# Tuning a minibinder against an archosaur trypsin inhibitor-like protein

The target is a pancreatic secretory trypsin inhibitor-like protein from Archosauria. Its site combines a helix, short strands and loops rich in basic residues.

Target sequence: MKATVLFLLLSLALCCYQGNAETGGAAGRGTEATCGNYNLRKGCTKIFDPICGTDNLLYGNECLLCFQNLQRNTNVRIKNRGMC

Starting minibinder, 93 residues: DLIIEKLKQMWKISGEMREEILELIENIEHDREASDKEMKRLEKEFKEFERYFERAEREADKNDQVARALMEAIRIDFDIIRRLMAEYRRRRQ

Predicted structure:
């Protein structure tokens, strides 16, 4: 049995499938929020600009999603801008 | 929807309270008597606003995603306001 030949064939097949299999289909849906300037002391702006998180919850704006992640030590990403 | 607009207005108010308290803390050394008077006013208004928010929460449809998002945003402001008021009291002691 030639384990190296099998490994090469598996590597080629994996390369062809990399867009589908490696990401698990779901990994490409979230966009990481831009959270660098937020802090728990100041809070968020009062602008309603809804974001649907990858947890399928609606957030009032991107800052609020960031704030919740910081406060709860989570990593909810943006599933889409706007309503869920 | 009257409840959604009410919640949007309430979120605007809670944000204004938060910002006003932040400014009082930043200027705590400027005029001690004026700052103390404004903080007492804000504490009274905040207590009344909390009661008003509790009534709005009972009216709101908890399955409405927009209402839930707005109520959560207001609750976040309340938590910050409480922390800032406690900070003010510590610095004034």
């Amino acid at each position: 049995m030639k384990a190296t030949v099998l490994f090469l064939l598996l590597s080629l097949a994996l390369c062809c499938y990399q867009g589908n299999a490696e990401t698990g289909g779901a990994a490409g849906r979230g966009t990481e929020a831009t959270c660098g300037n937020y802090n728990l002391r100041k809070g968020c702006t009062k602008i309603f600009d809804p974001i649907c998180g990858t947890d399928n919850l609606l957030y009032g704006n991107e800052c609020l999603l960031c704030f919740q992640n910081l406060q709860r030590n989570t990593n909810v990403r943006i599933k889409n801008r706007g309503m869920c | 929807d009257l409840i959604i607009e009410k919640l949007k207005q309430m979120w605007k108010i809670s944000g204004e309270m938060r910002e006003e308290i932040l400014e009082l803390i930043e200027n705590i050394e400027h005029d001690r008597e004026a700052s103390d008077k404004e903080m007492k006013r804000l504490e009274k208004e905040f207590k009344e606003f909390e009661r008003y928010f509790e009534r709005a929460e009972r009216e709101a449809d908890k399955n409405d995603q927009v209402a839930r998002a707005l109520m959560e945003a207001i609750r976040i402001d309340f938590d910050i306001i409480r922390r800032l008021m406690a900070e003010y009291r510590r610095r004034r002691q």

All structures and binding outcomes here are computed, and none has been checked by experiment.

Binder helix 1 initially meets the target loop from Arg41 to Phe48, while helix 3 lies across target Phe48, Leu58, Tyr59, Leu64 and Phe67. Each candidate is compared with the parent sequence, the best design so far, which stays the same unless a change is carried forward.

## Helix 3 and the charged rim

Incorporating Q65N+E72Q is predicted to reduce affinity. In the parent, binder Gln65 rests on target Leu58, and binder Glu72 touches target Gln68 and forms a salt bridge with Arg72. The candidate has no reliable pose, so shorter reach and lost charge are both possible causes.

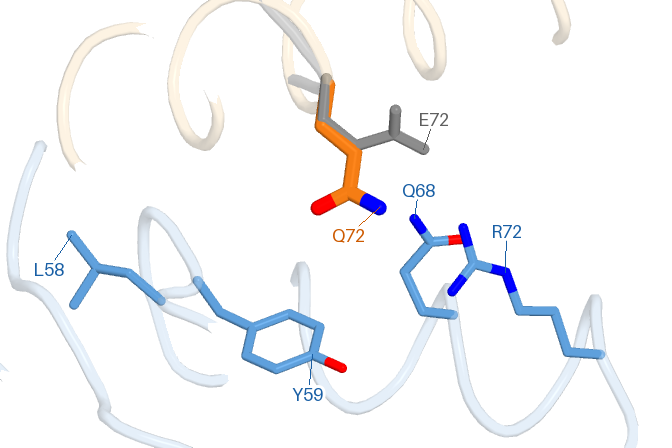
E72Q near target Gln68 and Arg72, with the old side chain in gray, the new in orange and target residues in blue. Throughout, dashed lines are the polar contacts of just the one model drawn; a bond that most other predictions lack is treated as absent in the text.

For I76L+L84Q, the computed call on binding is strongly unfavorable. Binder Ile76 normally fits against target Phe67 and Gln68, and binder Leu84 against target Arg41. Reshaping one nonpolar contact and making the other polar leaves no dependable complex.

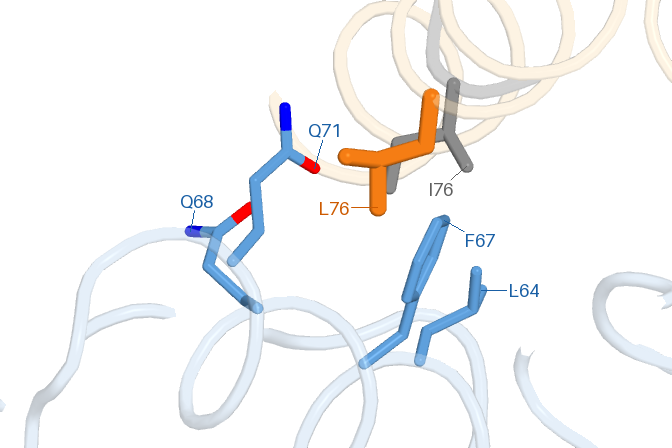
I76L beside target Leu64, Phe67, Gln68 and Gln71.

The thing to know about E19S+E87T is that it greatly weakens the predicted interaction. Binder Glu19 and Glu87 pair with target Lys46 and Arg41, respectively. Short, neutral hydroxyl side chains cannot replace those salt bridges, which may be why the placement becomes uncertain.

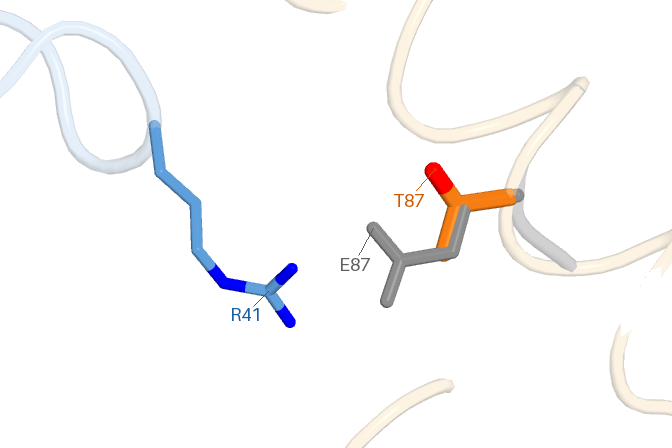
E87T near target Arg41, with the candidate laid onto the parent's pose.

## Helix 1 along the basic loop

The predicted affinity of the K12G candidate comes out ahead of the parent's. Binder position 12 only grazes target Lys46, before and after. Binder Glu16 and Glu26 gain salt bridges to target Lys46 and Lys42, while binder Leu22 and Leu84 lose contact with target Arg41. Removing a positive charge beside a basic loop plausibly helps, and K12G is carried forward.

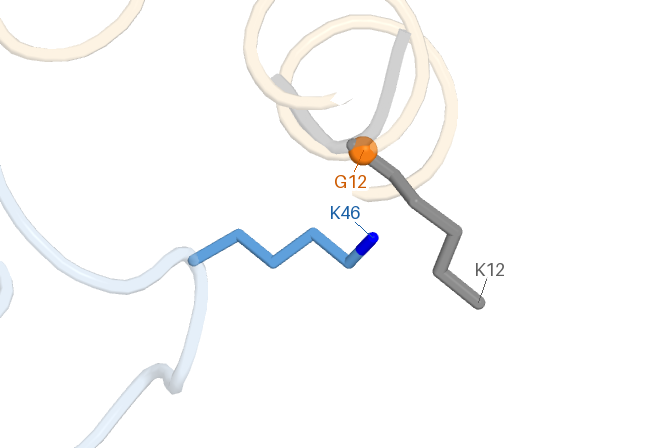
K12G beside target Lys46.

With E16K+R18G in place, predicted binding rises sharply. Binder Glu16 gives up target Lys46, and binder Arg18 gives up its contact with target Gly43 and its hydrogen bonds to the Lys42 and Cys44 backbone. Neither replacement holds a steady contact.

Elsewhere, binder Asp77 now pairs with target Lys46 and binder Leu22 returns to target Arg41, although the Glu26 bridge and Glu72's packing on target Gln68 disappear. The interface may be resettling, but the contacts do not explain so large a gain. Both changes enter the parent sequence.

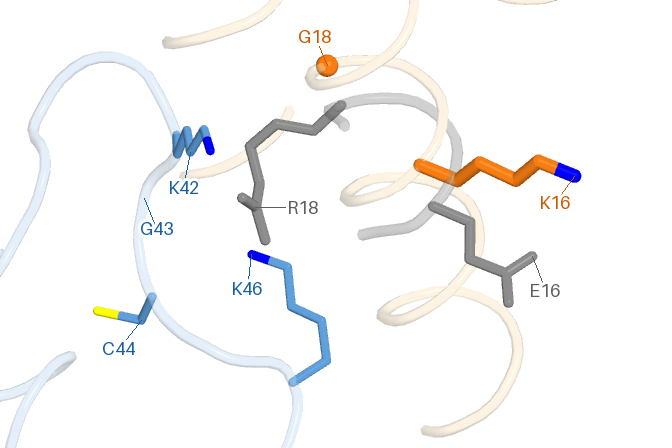
R18G and E16K beside target Lys42, Gly43, Cys44 and Lys46.

## The hydrophobic center and its borders

In simulations, the W11Y+I80E candidate binds far less favorably than the parent. Binder Trp11 spans target Lys46, Ile47, Phe48 and Leu64, while binder Ile80 touches target Phe67. No clear pose emerges, perhaps because tyrosine covers less surface, or because glutamate puts charge against an aromatic ring.

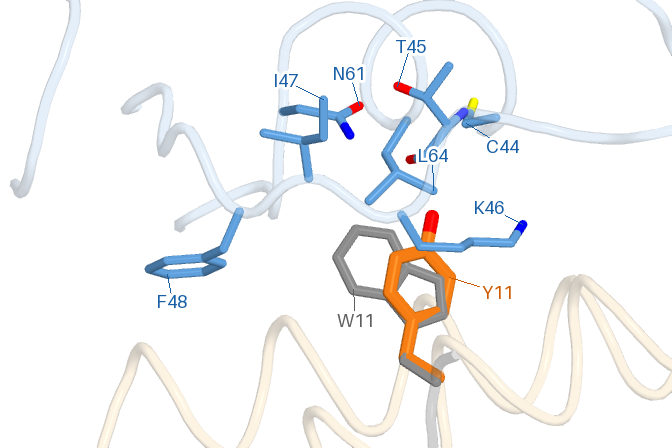
W11Y near target Lys46, Ile47, Phe48 and Leu64, laid onto the parent's pose.

Incorporating E72K+I76N is expected to cut affinity steeply. Lysine puts a like charge where binder Glu72 pairs with target Arg72, and asparagine offers a polar amide where binder Ile76 meets target Phe67 and Gln68. Either could account for the lack of a settled pose.

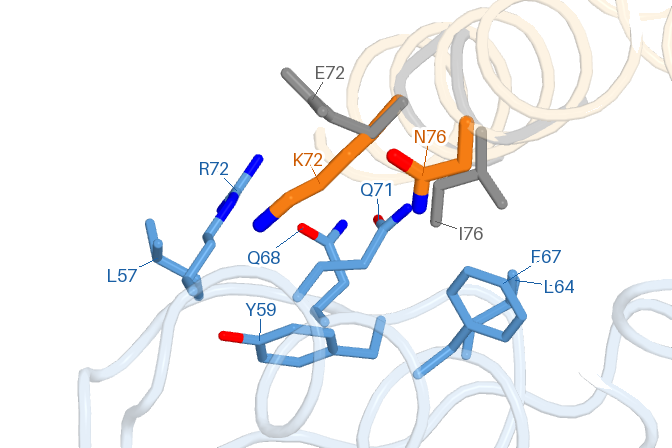
I76N and E72K near target Phe67, Gln68 and Arg72, laid onto the parent's pose.

D77G receives a strongly unfavorable call for predicted binding. It removes the carboxylate that binder Asp77 offers target Lys46, and the complex can no longer be modelled reliably. As a lone change, it shows that this position matters, probably through the salt bridge, though glycine may also loosen helix 3.

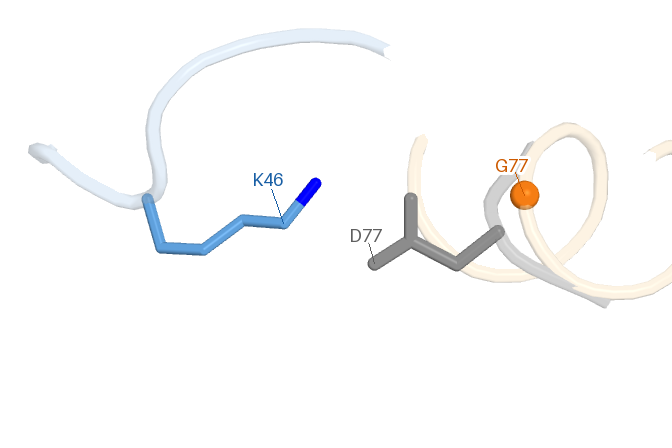
D77G near target Lys46, laid onto the parent's pose.

W11E+A69I greatly weakens the modelled interaction. An acid replaces binder Trp11 on a largely nonpolar patch, and a branched side chain replaces binder Ala69 against target Leu58 and Tyr59. Without a trustworthy pose, lost packing and crowding both remain possibilities.

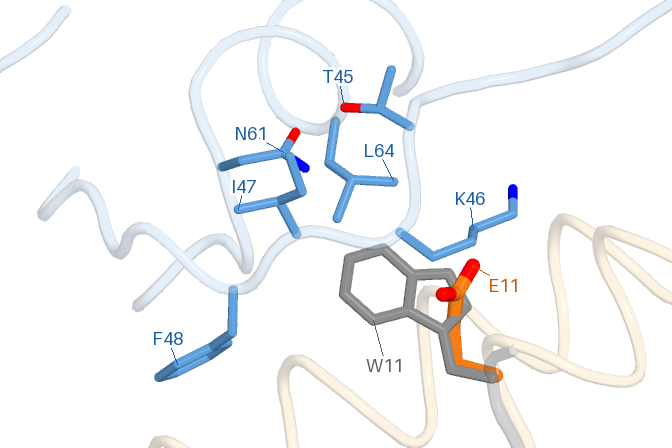
W11E near target Lys46, Ile47, Phe48 and Leu64, laid onto the parent's pose.

The computed affinity of I76F comes out about even with the parent's. Binder Phe76 keeps target Phe67 and trades Gln68 for Leu40, while binder Ile80 loses its contact with target Phe67. The larger ring seems to redistribute packing without a net gain, so Ile76 stays.

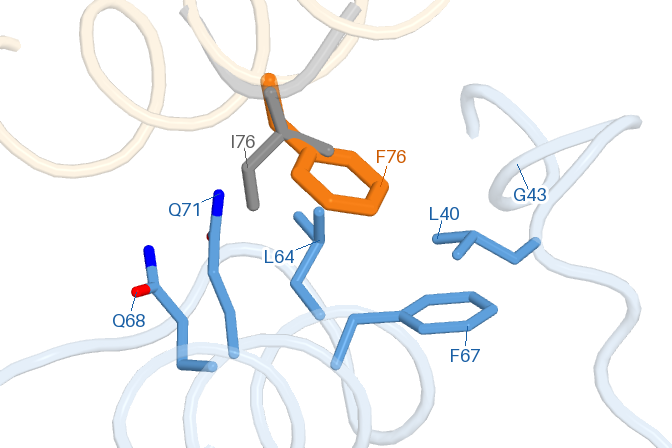
I76F among target Leu40, Phe67 and Gln68.

With V66A+L70Y in place, predicted binding falls. Binder Val66 sits against target Phe48 and Met83, whereas alanine only brushes them and Leu58. Binder Tyr70 retains leucine's contact with target Phe48, but binder Ala69 loses target Tyr59. A looser fit is the likely cost.

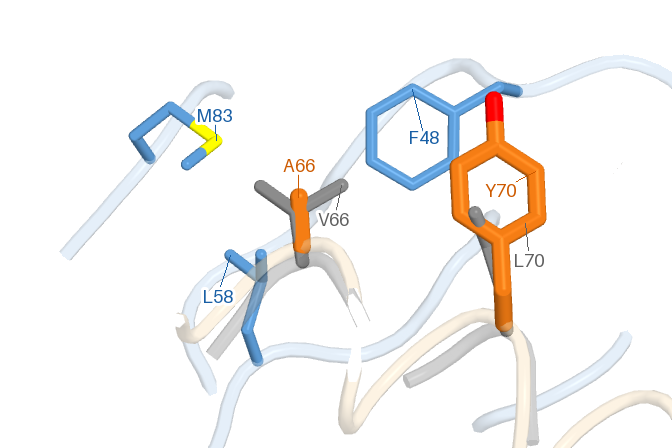
V66A and L70Y beside target Phe48, Leu58 and Met83.

The simulated W11I+E72Q candidate binds much less favorably than the parent. Isoleucine is nonpolar but lacks the breadth of binder Trp11 across target Lys46, Ile47, Phe48 and Leu64. Glutamine also removes the charge facing target Arg72, and no convincing pose results.

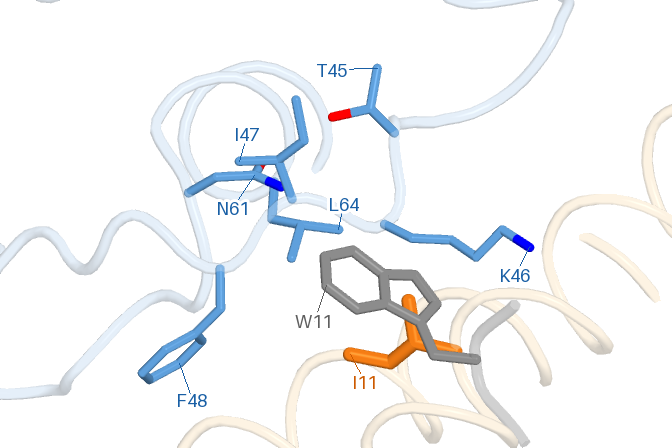
W11I near target Lys46, Ile47, Phe48 and Leu64.

## Binder position 8 and the surrounding surface

Incorporating K8E+E87S is predicted to lower affinity. Binder position 8 makes no lasting contact as either residue. Serine drops binder Glu87's salt bridge to target Arg41, and binder Leu22 loses that arginine too, suggesting that the cost lies around Arg41.

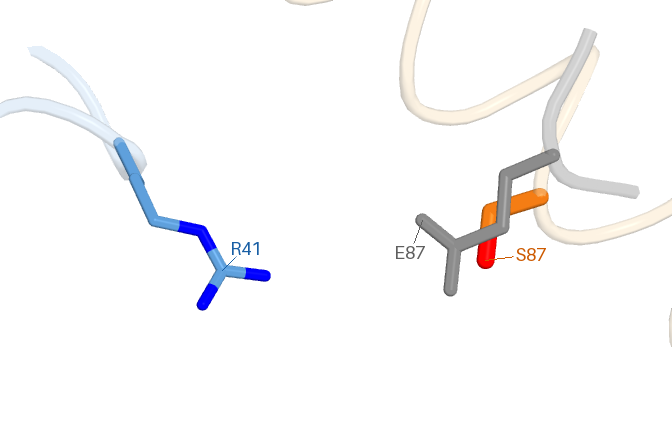
E87S near target Arg41.

The computed verdict on K8W+W11E is strongly unfavorable. Tryptophan arrives at binder position 8, previously out of steady contact, while the one lying on target Phe48 and its neighbors becomes an acid. The pose is unresolved, and the new ring apparently cannot stand in for the old.

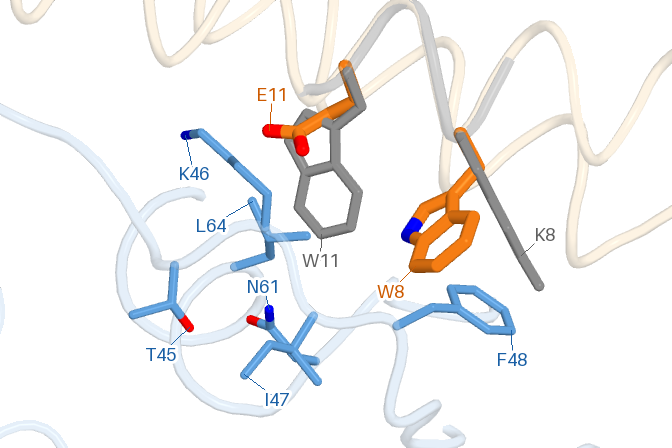
W11E and K8W near target Ile47, Phe48 and Leu64, laid onto the parent's pose.

K8I+D79P greatly weakens the predicted interaction. Binder Ile8 finds no steady partner, position 79 loses its light touch on target Gln71, and binder Leu22 leaves target Lys42. These losses look too modest for the outcome, but proline lacks a backbone NH and may distort helix 3.

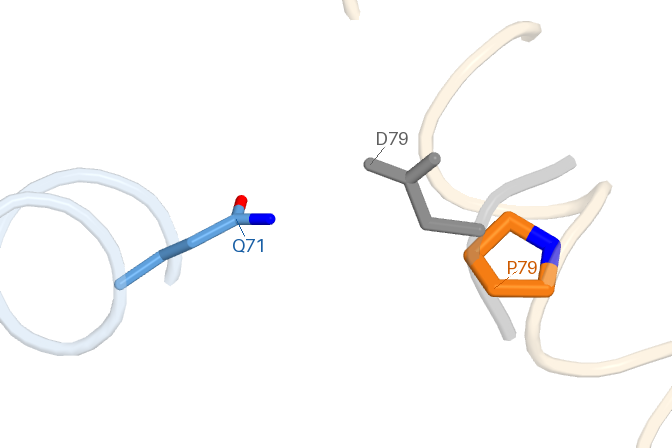
D79P near target Gln71.

The predicted affinity of A69L+I76L comes out far behind the parent's, with no credible pose. Leucine may overfill the space between binder Ala69 and target Leu58 and Tyr59, or fit target Phe67 and Gln68 less well than binder Ile76.

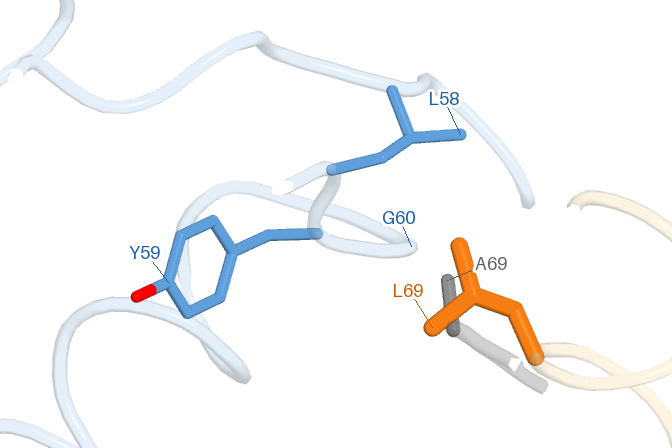
A69L beside target Leu58, Tyr59 and Gly60.

With K8F+K62P in place, predicted binding rises. Binder Phe8 reaches target Phe48, a contact the lysine does not hold. Position 62, in a binder loop where proline is easier to accommodate, still has no steady partner. Binder Glu29 gains a salt bridge to target Arg41, though binder Arg91 brings a like charge close to it and binder Ile80 loses target Phe67. The aromatic contact is a plausible contributor, but neither change is isolated. Both are carried forward.

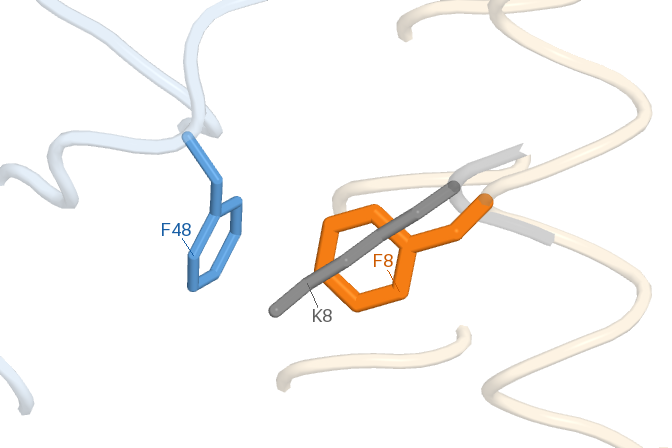
K8F beside target Phe48.

## The assembled interface

The best design combines K8F+K12G+E16K+R18G+K62P. It has a confidently modelled interface and is predicted to bind far better than the start.

Final sequence: DLIIEKLFQMWGISGKMGEEILELIENIEHDREASDKEMKRLEKEFKEFERYFERAEREADPNDQVARALMEAIRIDFDIIRRLMAEYRRRRQ

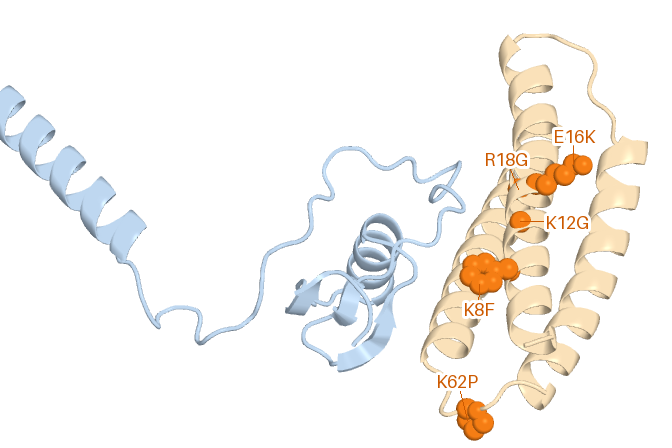
The final complex, with the target pale blue, the binder pale orange and side chains differing from the start as orange spheres.

## What this target wants

The predictions favor broad nonpolar coverage of target Phe48 and Leu64, supplied by binder Trp11 with Phe8, Val66, Leu70 and Ala73. They favor small Ala69 against target Leu58 and Tyr59, and isoleucine or phenylalanine at binder position 76 against target Phe67.

Around that center, they favor acids facing the target's basic residues: binder Asp77 for Lys46, Glu72 for Arg72, and Glu87 or Glu29 for Arg41. Glycine is preferred to lysine at binder position 12. Asp77 has the most direct support, since most other evidence comes from paired changes.

With that caveat, the predictions argue against replacing binder Trp11, enlarging Ala69, shrinking Val66, putting polar groups against target Phe67, removing the acids at positions 72, 77 or 87, or placing proline within helix 3.